# Reading a Nanobody Interface, One Substitution at a Time

The target in these notes is a bacterial protein of the NIPSNAP family, and the binder is a nanobody, a single antibody domain that reaches its target mostly through three loops, CDR1, CDR2 and CDR3. Each variant was built from the best design so far and compared with it; a variant that scored above it took its place. Structures and binding effects alike were calculated, and no experiment has tested them.

Target sequence: MLKWKVAAILGVAFGLAGTMWGYAQQRQAPRFYELRTYTASPDRMDKLLARFRNHTTKLFEKHGMTNIGYWTAANGENADRTLIYIMAYPSREAREASWKAFGADPVWQKVAADSQADGVRLAEKVESRYMVPTDFSPMK

Starting design: QVQLVESGGGLVQPGRSLRLSCAASGYDLSGNSVAWYRQAPGKQRELVASIESDGFISYADSVKGRFTISRDNGKNTVYLQMNSLKPEDTAVYYCNVDFNAYWGQGTQVTVSS

Structure prediction before any mutation:
């Protein structure tokens, strides 16, 4: 009976420790962030903003991408054609799955095609930077 | 003017290989996400493979182990090596930059005995 009591105590201790460890890891796991910068094609900034306002932001949320914020540039080259936004994801792998689903969505494909039916891309340049929070960031 | 040109499609027997190319002009692919999609008649367009600017690669489950995506920044070109082709791989294949759904003509792949 001593062996099963020790095994039961150790089993409970391992289970509790494992549960606390899993809980702590889940609560403290930082999100994965992406800074995206679009330079709109000439005369396309209003259309680009309208596509985001009316369609893209909702489609991002539909596919598990969290909208953090959207800005236009306050200075710099092409400020009047610059849209800057930040997305958050549960992980890098989740980001890849979300963009895959977004890119395959027939609603997005039609919205993108319709907005560019004249053969001019709304964004002539897209830049992306991946980011992870520091331990002092209020947003994680 | 930005152009993406897909090439390398054709008619092949099951079990054979093809290499698709996506060449860009007027646009530098090295800083961007590039993806291969395919669309069979009567079906939705699906993502097949993607390569991110930092080299992260993703595949659809149906092609893992058979298809390989790669990038040659010196030629501003992305490739899709397709091995062990099956009839269900028959589709028009498209390349796409930054998940912008601006589509070209694509390249036809037909796998038939």
């Amino acid at each position: 009976m001593l062996k099963w009591k020790v095994a039961a105590i150790l089993g409970v201790a391992f289970g509790l420790a494992g549960t606390m460890w899993g809980y702590a890891q889940q609560r403290q796991a930082p999100r994965f962030y992406e800074l995206r910068t679009y330079t709109a094609s000439p005369d396309r900034m209003d259309k680009l903003l309208a596509r985001f306002r009316n369609h893209t932001t909702k489609l991002f949320e539909k596919h598990g991408m969290t909208n953090i914020g959207y800005w236009t540039a306050a200075n710099g080259e092409n400020a009047d054609r610059t849209l800057i936004y930040i997305m958050a994801y549960p992980s890098r792998e989740a980001r890849e799955a979300s963009w895959k689903a977004f890119g395959a969505d027939p609603v997005w494909q039609k919205v993108a095609a319709d907005s560019q039916a004249d053969g001019v891309r709304l964004a002539e340049k897209v830049e992306s930077r991946y980011m992870v929070p520091t331990d002092f960031s209020p947003m994680k | 003017q930005v152009q993406l040109v897909e090439s390398g499609g054709g008619l092949v027997q099951p079990g054979r290989s093809l290499r698709l190319s996506c060449a860009a002009s007027g646009y530098d692919l090295s800083g961007n996400s590039v993806a291969w999609y395919r669309q069979a008649p009567g079906k939705q367009r699906e993502l097949v493979a993607s390569i991110e600017s930092d080299g992260f690669i993703s595949y659809a489950d149906s092609v893992k182990g058979r298809f390989t995506i790669s990038r040659d920044n010196g030629k501003n070109t992305v490739y899709l090596q397709m091995n062990s082709l099956k009839p269900e791989d028959t589709a028009v294949y498209y390349c796409n930059v930054d998940f912008n759904a601006y589509w070209g003509q694509g390249t036809q792949v037909t796998v038939s005995s």

Residues are numbered sequentially along each chain, so the nanobody numbers do not follow an antibody scheme.

In its modelled pose, the starting nanobody sat mainly on the target's helices, with some contact to nearby strands and a loop. The site was rich in charge. In the binder's CDR2, E52 paired with the target's R95, although the target's acidic E96 was also close, and D54 paired with the target's R92. F56 lay against the target's R92 and E96.

CDR3 reached a more mixed surface. The binder's F99 sat against the target's W99 and G103, N100 hydrogen-bonded to the target's Q116, and Y102 lay near the target's G119 and R121. In CDR1, the side chain of N32 hydrogen-bonded to the backbone of the target's V126. Framework residues V2, Y37, Q44 and L47 added contacts around the edges.

## Y102K

Y102 sat in the binder's CDR3. Its side chain hydrogen-bonded to the backbone of the target's G119, and it also lay against the target's R121. The substitution put a long, positively charged lysine there.

Y102K was predicted to be harmful, and the best design so far stayed as it was. The model did not settle on a reliable position for K102. A likely reason is repulsion between the new lysine and the target's R121, which are both positive.

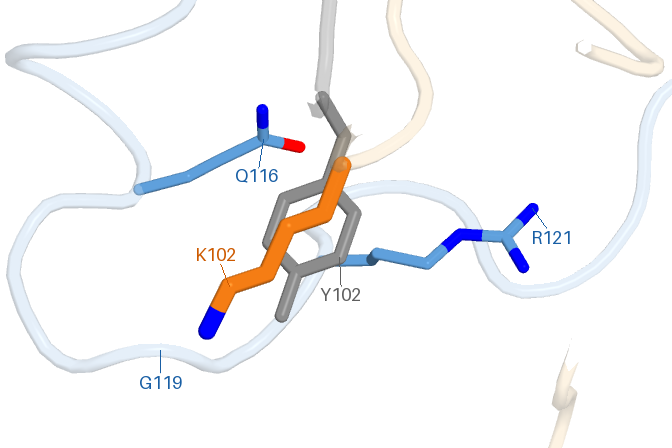
Close-up of Y102K, with the old side chain in gray, the new one in orange and the target's Q116, G119 and R121 in blue. These views use one predicted model apiece and draw its polar contacts as dashes; a bond that most other predictions lack is treated as absent in the text.

## Y102D

The same tyrosine, with the same contacts to the target's G119 and R121, was next replaced by a short, negatively charged aspartate.

Predicted binding was improved, and this variant became the best design so far. D102 formed a salt bridge with the target's R121, and the binder's N100 now touched that arginine too. Opposite charges probably account for much of the gain, in keeping with the result for lysine.

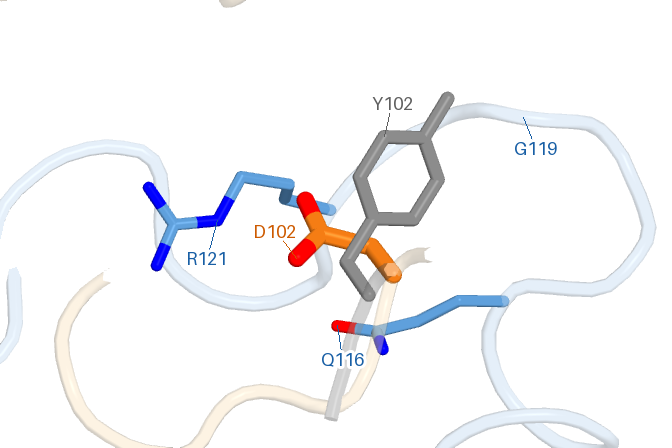
Close-up of Y102D, with the target's Q116, G119 and R121.

## S58D and N100A

This variant carried two substitutions. S58, in CDR2, made only slight contact with the target's K100. N100, in CDR3, hydrogen-bonded to the target's Q116 through both its backbone and its side chain, and lay against the target's R121.

The pair scored below the best design so far and was not kept. D58 did gain a salt bridge with the target's K100, but A100 kept only faint contacts. Hydrogen bonds from the binder's Y37 and Y59 to the target's G103 and K100 were also lost. Alanine cannot replace asparagine's polar side chain, which may have outweighed the new salt bridge, though the pair does not separate the two effects.

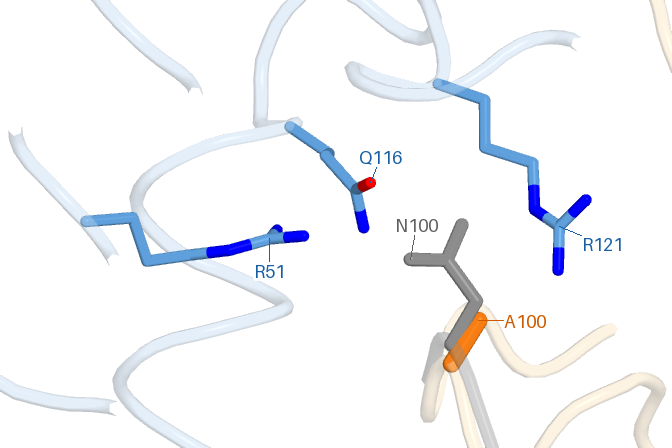
Close-up of N100A, with the target's R51, Q116 and R121.

## S58L and Y59N

Here two neighbors in CDR2 changed together. S58 still only grazed the target's K100, while Y59 held the same lysine through a backbone hydrogen bond.

Predicted binding was reduced, so the best design so far was unchanged. L58 made fuller contact with the target's K100, and N59 kept the backbone hydrogen bond. The contacts therefore do not explain the loss, and neither substitution can be singled out.

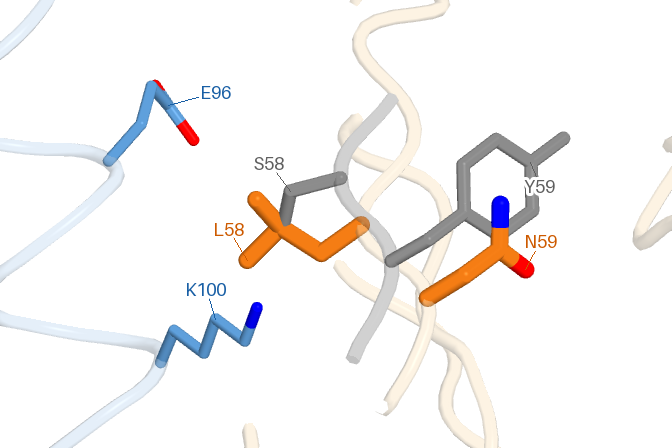
Close-up of S58L and Y59N, with the target's E96 and K100.

## F56K and S58D

F56, in CDR2, lay across the target's R92 and E96. It was changed to lysine, while S58, beside the target's K100, became aspartate again.

Together they were predicted to be harmful, and neither was carried forward. The binder shifted to a different pose. D58 again paired with the target's K100, but K56 had no lasting contact with the target. Losing the aromatic ring at 56 may have mattered, though the two changes were not tested apart.

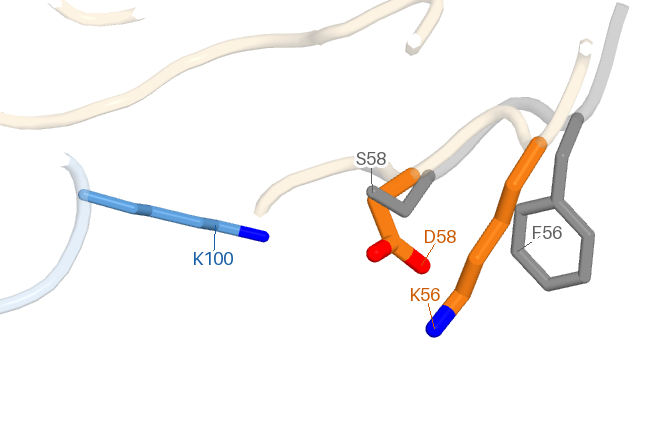
Close-up of F56K and S58D, with the old binder laid onto the new pose and the target's K100 shown.

## N100F

N100 was now changed by itself. In the best design so far, this CDR3 residue hydrogen-bonded to the target's Q116 through backbone and side chain, and touched the target's R121. Phenylalanine is larger and has no polar group on its side chain.

The variant scored far below the best design so far and was set aside. F100 had no dependable modelled position. The likely problem is a bulky, nonpolar ring in a place that had held a small polar side chain.

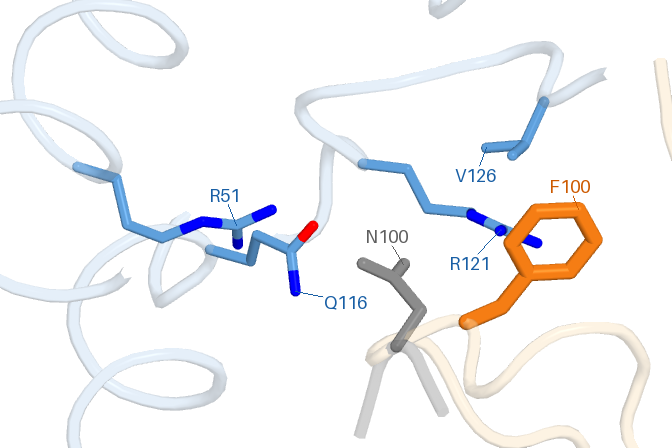
Close-up of N100F, with the target's R51, Q116, R121 and V126.

## F56Y and D102V

Two contact residues changed at once. F56 rested on the target's R92 and E96, and D102 held its salt bridge with the target's R121. Tyrosine adds a hydroxyl to the ring at 56; valine removes the charge at 102.

Predicted binding was improved, and both substitutions were carried forward. Y56 kept the contacts of F56, while V102 lay against the target's Q116 and R121 without a salt bridge. The contacts do not show which change helped, but a negative charge at 102 was evidently not essential in this setting.

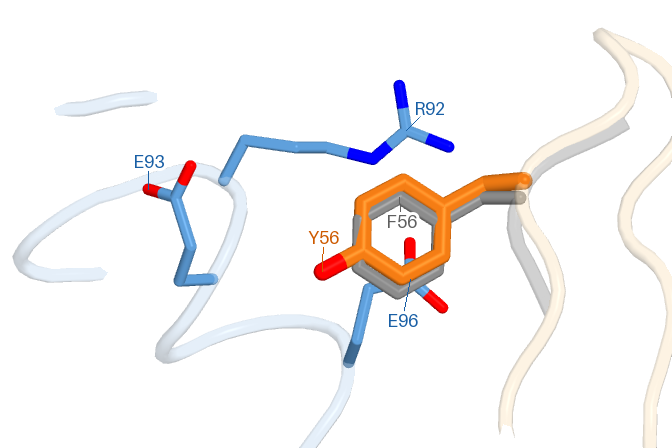
Close-up of F56Y, with the target's R92, E93 and E96.

## Y27E and Y56S

Y27, in CDR1, brushed the target's E124, K125 and V126, and was changed to glutamate. Y56, resting on the target's R92 and E96, was changed to the much smaller serine.

The combination was predicted to be very harmful, and the best design so far stayed in place. Neither new side chain could be placed with confidence. Serine lacks the aromatic surface that Y56 offered, a plausible part of the loss, but the share due to Y27E is unknown.

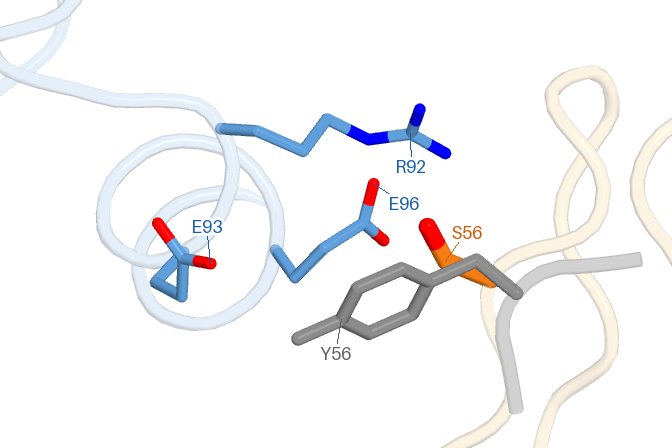
Close-up of Y56S, with the variant laid onto the earlier design's pose and the target's R92, E93 and E96 shown.

## D28I and Y56F

D28, in CDR1, had no lasting contact with the target, and became isoleucine. Y56 went back to phenylalanine, the residue the starting design had there, against the target's R92 and E96.

Predicted binding was greatly reduced, and the pair was dropped. Neither I28 nor F56 had a trustworthy modelled position. The contacts give no clear reason: phenylalanine had made the same contacts before, and the effect of D28I was never isolated.

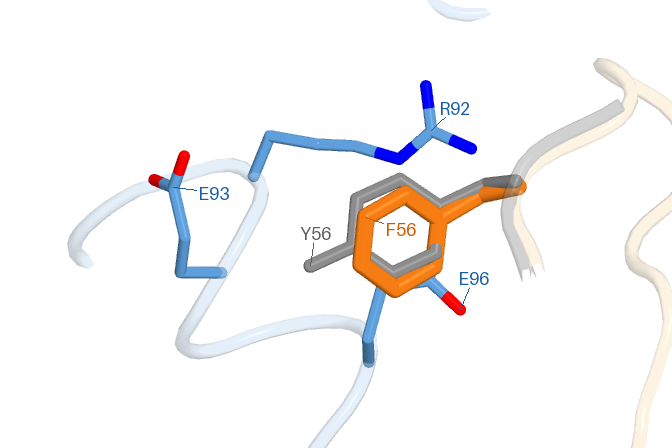
Close-up of Y56F, with the variant laid onto the earlier design's pose and the target's R92, E93 and E96 shown.

## N32L and D98N

Both residues lay near the target's V126. The side chain of N32, in CDR1, hydrogen-bonded to that valine's backbone, and D98, in CDR3, rested against it. The substitutions made 32 nonpolar and 98 neutral.

This variant scored far below the best design so far, which was retained. The model placed neither L32 nor N98 reliably. Leucine's side chain cannot form the hydrogen bond that N32 made, which may have contributed, but D98N could also have done harm.

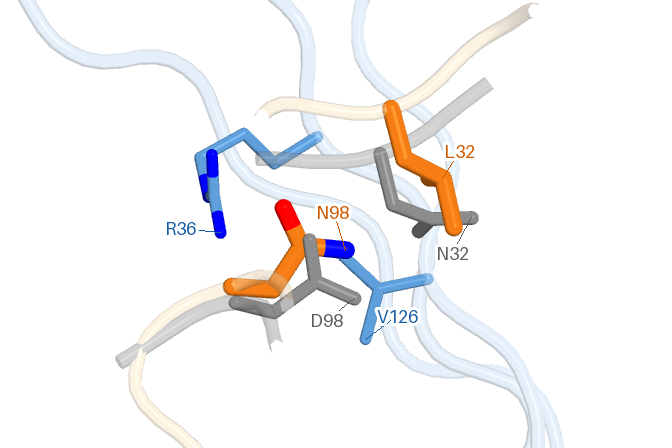
Close-up of N32L and D98N, with the target's R36 and V126.

## Y27K and N32G

Y27 again started from light contact with the target's E124, K125 and V126, and N32 from its side-chain hydrogen bond to the backbone of the target's V126. Lysine and glycine replaced them.

The two together were predicted to be very harmful, and the best design so far did not change. K27 still only skimmed the target's E124 and K125, while G32 had no lasting contact. Glycine has no side chain to restore the lost hydrogen bond, a likely factor, though Y27K was not tested alone.

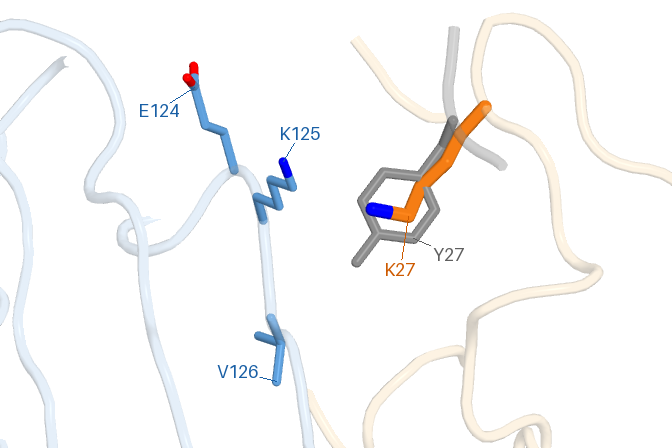
Close-up of Y27K, with the target's E124, K125 and V126.

## N32Y

This time N32 changed alone, from the same hydrogen bond to the backbone of the target's V126. Tyrosine is larger and aromatic, but still carries a polar group.

Predicted binding was reduced, and N32 was retained. Y32 kept the hydrogen bond and added contact with the target's V126, and the binder's D98 gained a salt bridge with the target's R36. On contacts alone this looks like a gain, so they do not explain the result.

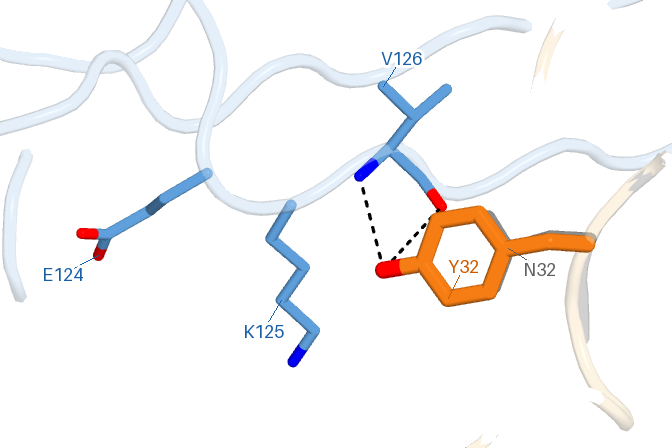
Close-up of N32Y, with the target's E124, K125 and V126.

## S53G and F99Y

S53, in CDR2, had no lasting contact with the target. F99, in CDR3, lay against the target's W99 and G103, and its backbone hydrogen-bonded to the target's W108. The substitutions were to glycine and tyrosine.

The pair was predicted to be helpful, and the variant became the best design so far. G53 still made no lasting contact. Y99 kept the target's W99 and the backbone hydrogen bond, but no longer rested on G103. Elsewhere, the binder's E52 and W103 gained contact with the target's E96 and Q109. Which substitution brought the benefit is unclear.

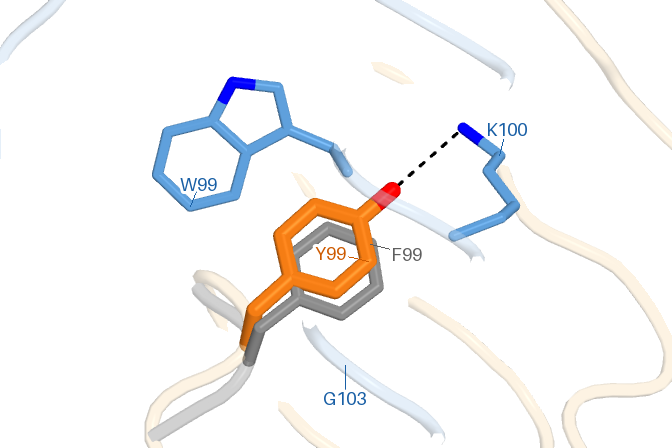
Close-up of F99Y, with the target's W99, K100 and G103.

## S58Y and Y99K

By this stage S58 rested more fully on the target's K100. Y99 lay against the target's W99, with its backbone hydrogen-bonded to the target's W108. Tyrosine was placed at 58 and lysine at 99.

The variant scored far below the best design so far and was not kept. Neither new side chain had a well-defined modelled position. Replacing an aromatic ring beside the target's W99 with a charged chain is a reasonable suspect, but the pair alone cannot show it.

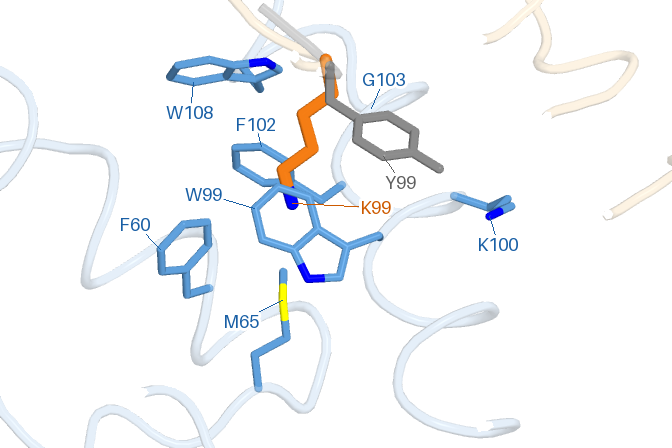
Close-up of Y99K, with the variant laid onto the earlier design's pose and the target's F60, M65, W99, K100, F102, G103 and W108 shown.

## Y99K

The lysine at 99 was also tested without the change at 58. It again replaced a tyrosine that touched the target's W99 and hydrogen-bonded through its backbone to the target's W108.

Predicted binding was greatly reduced, and Y99 stayed. K99 could not be placed with confidence. Y99K was therefore enough to cause a large predicted loss by itself, probably because lysine lacks the aromatic ring that had faced the target's W99. The effect of S58Y remained unknown.

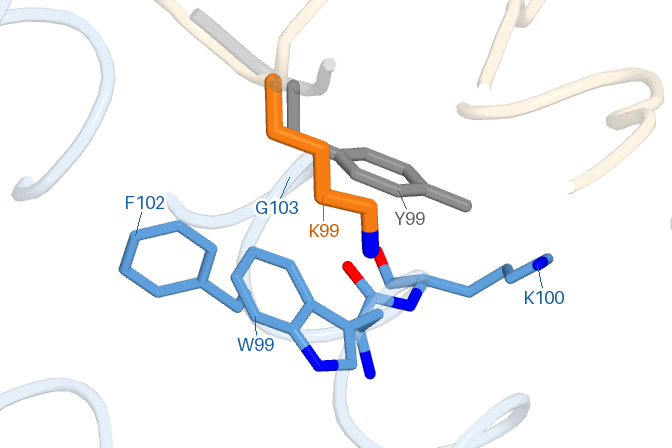
Close-up of Y99K, with the variant laid onto the earlier design's pose and the target's W99, K100, F102 and G103 shown.

## The best design overall

The best design was the one that took up S53G and F99Y. Relative to the starting design it carried S53G, F56Y, F99Y and Y102V, and it was predicted to bind far better.

Final design: QVQLVESGGGLVQPGRSLRLSCAASGYDLSGNSVAWYRQAPGKQRELVASIEGDGYISYADSVKGRFTISRDNGKNTVYLQMNSLKPEDTAVYYCNVDYNAVWGQGTQVTVSS

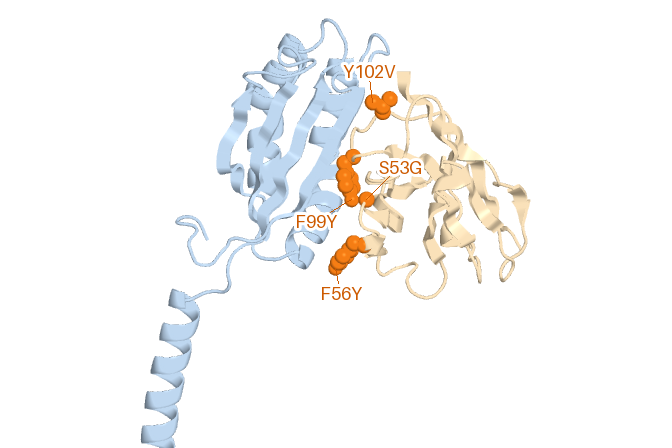
The whole final complex, with the target in pale blue, the binder in pale orange, and the side chains that differ from the start as orange spheres.

## What this target wants from a binder

The predictions favor acidic residues in CDR2 facing the target's arginines: the binder's E52 paired with R95 and D54 with R92 from start to finish. Neither was varied, so this rests on their contacts alone.

At position 99, they favor an aromatic side chain against the target's W99. Phenylalanine and tyrosine both served, while lysine alone was very harmful. Position 56 also seems to suit an aromatic ring over the target's R92 and E96, but with less certainty, since every change there was paired with another.

Near the target's R121, position 102 is best kept free of positive charge. Aspartate improved on tyrosine, and valine then served well alongside F56Y, so a small nonpolar residue is also an option.

Asparagine is favored at 32 and 100. At 32, tyrosine alone was harmful, and leucine and glycine each appeared in very harmful pairs. At 100, phenylalanine alone was very harmful, and alanine was part of a harmful pair. In the final model N100 no longer had a notable contact, so its role there is less clear.

Serine at 58 is the cautious choice: aspartate, leucine and tyrosine all appeared in harmful combinations, though none was tested alone. A new salt bridge with the target's K100 did not rescue either aspartate variant. The broader lesson is that an added contact does not guarantee better predicted binding, and a paired substitution rarely shows which change was responsible.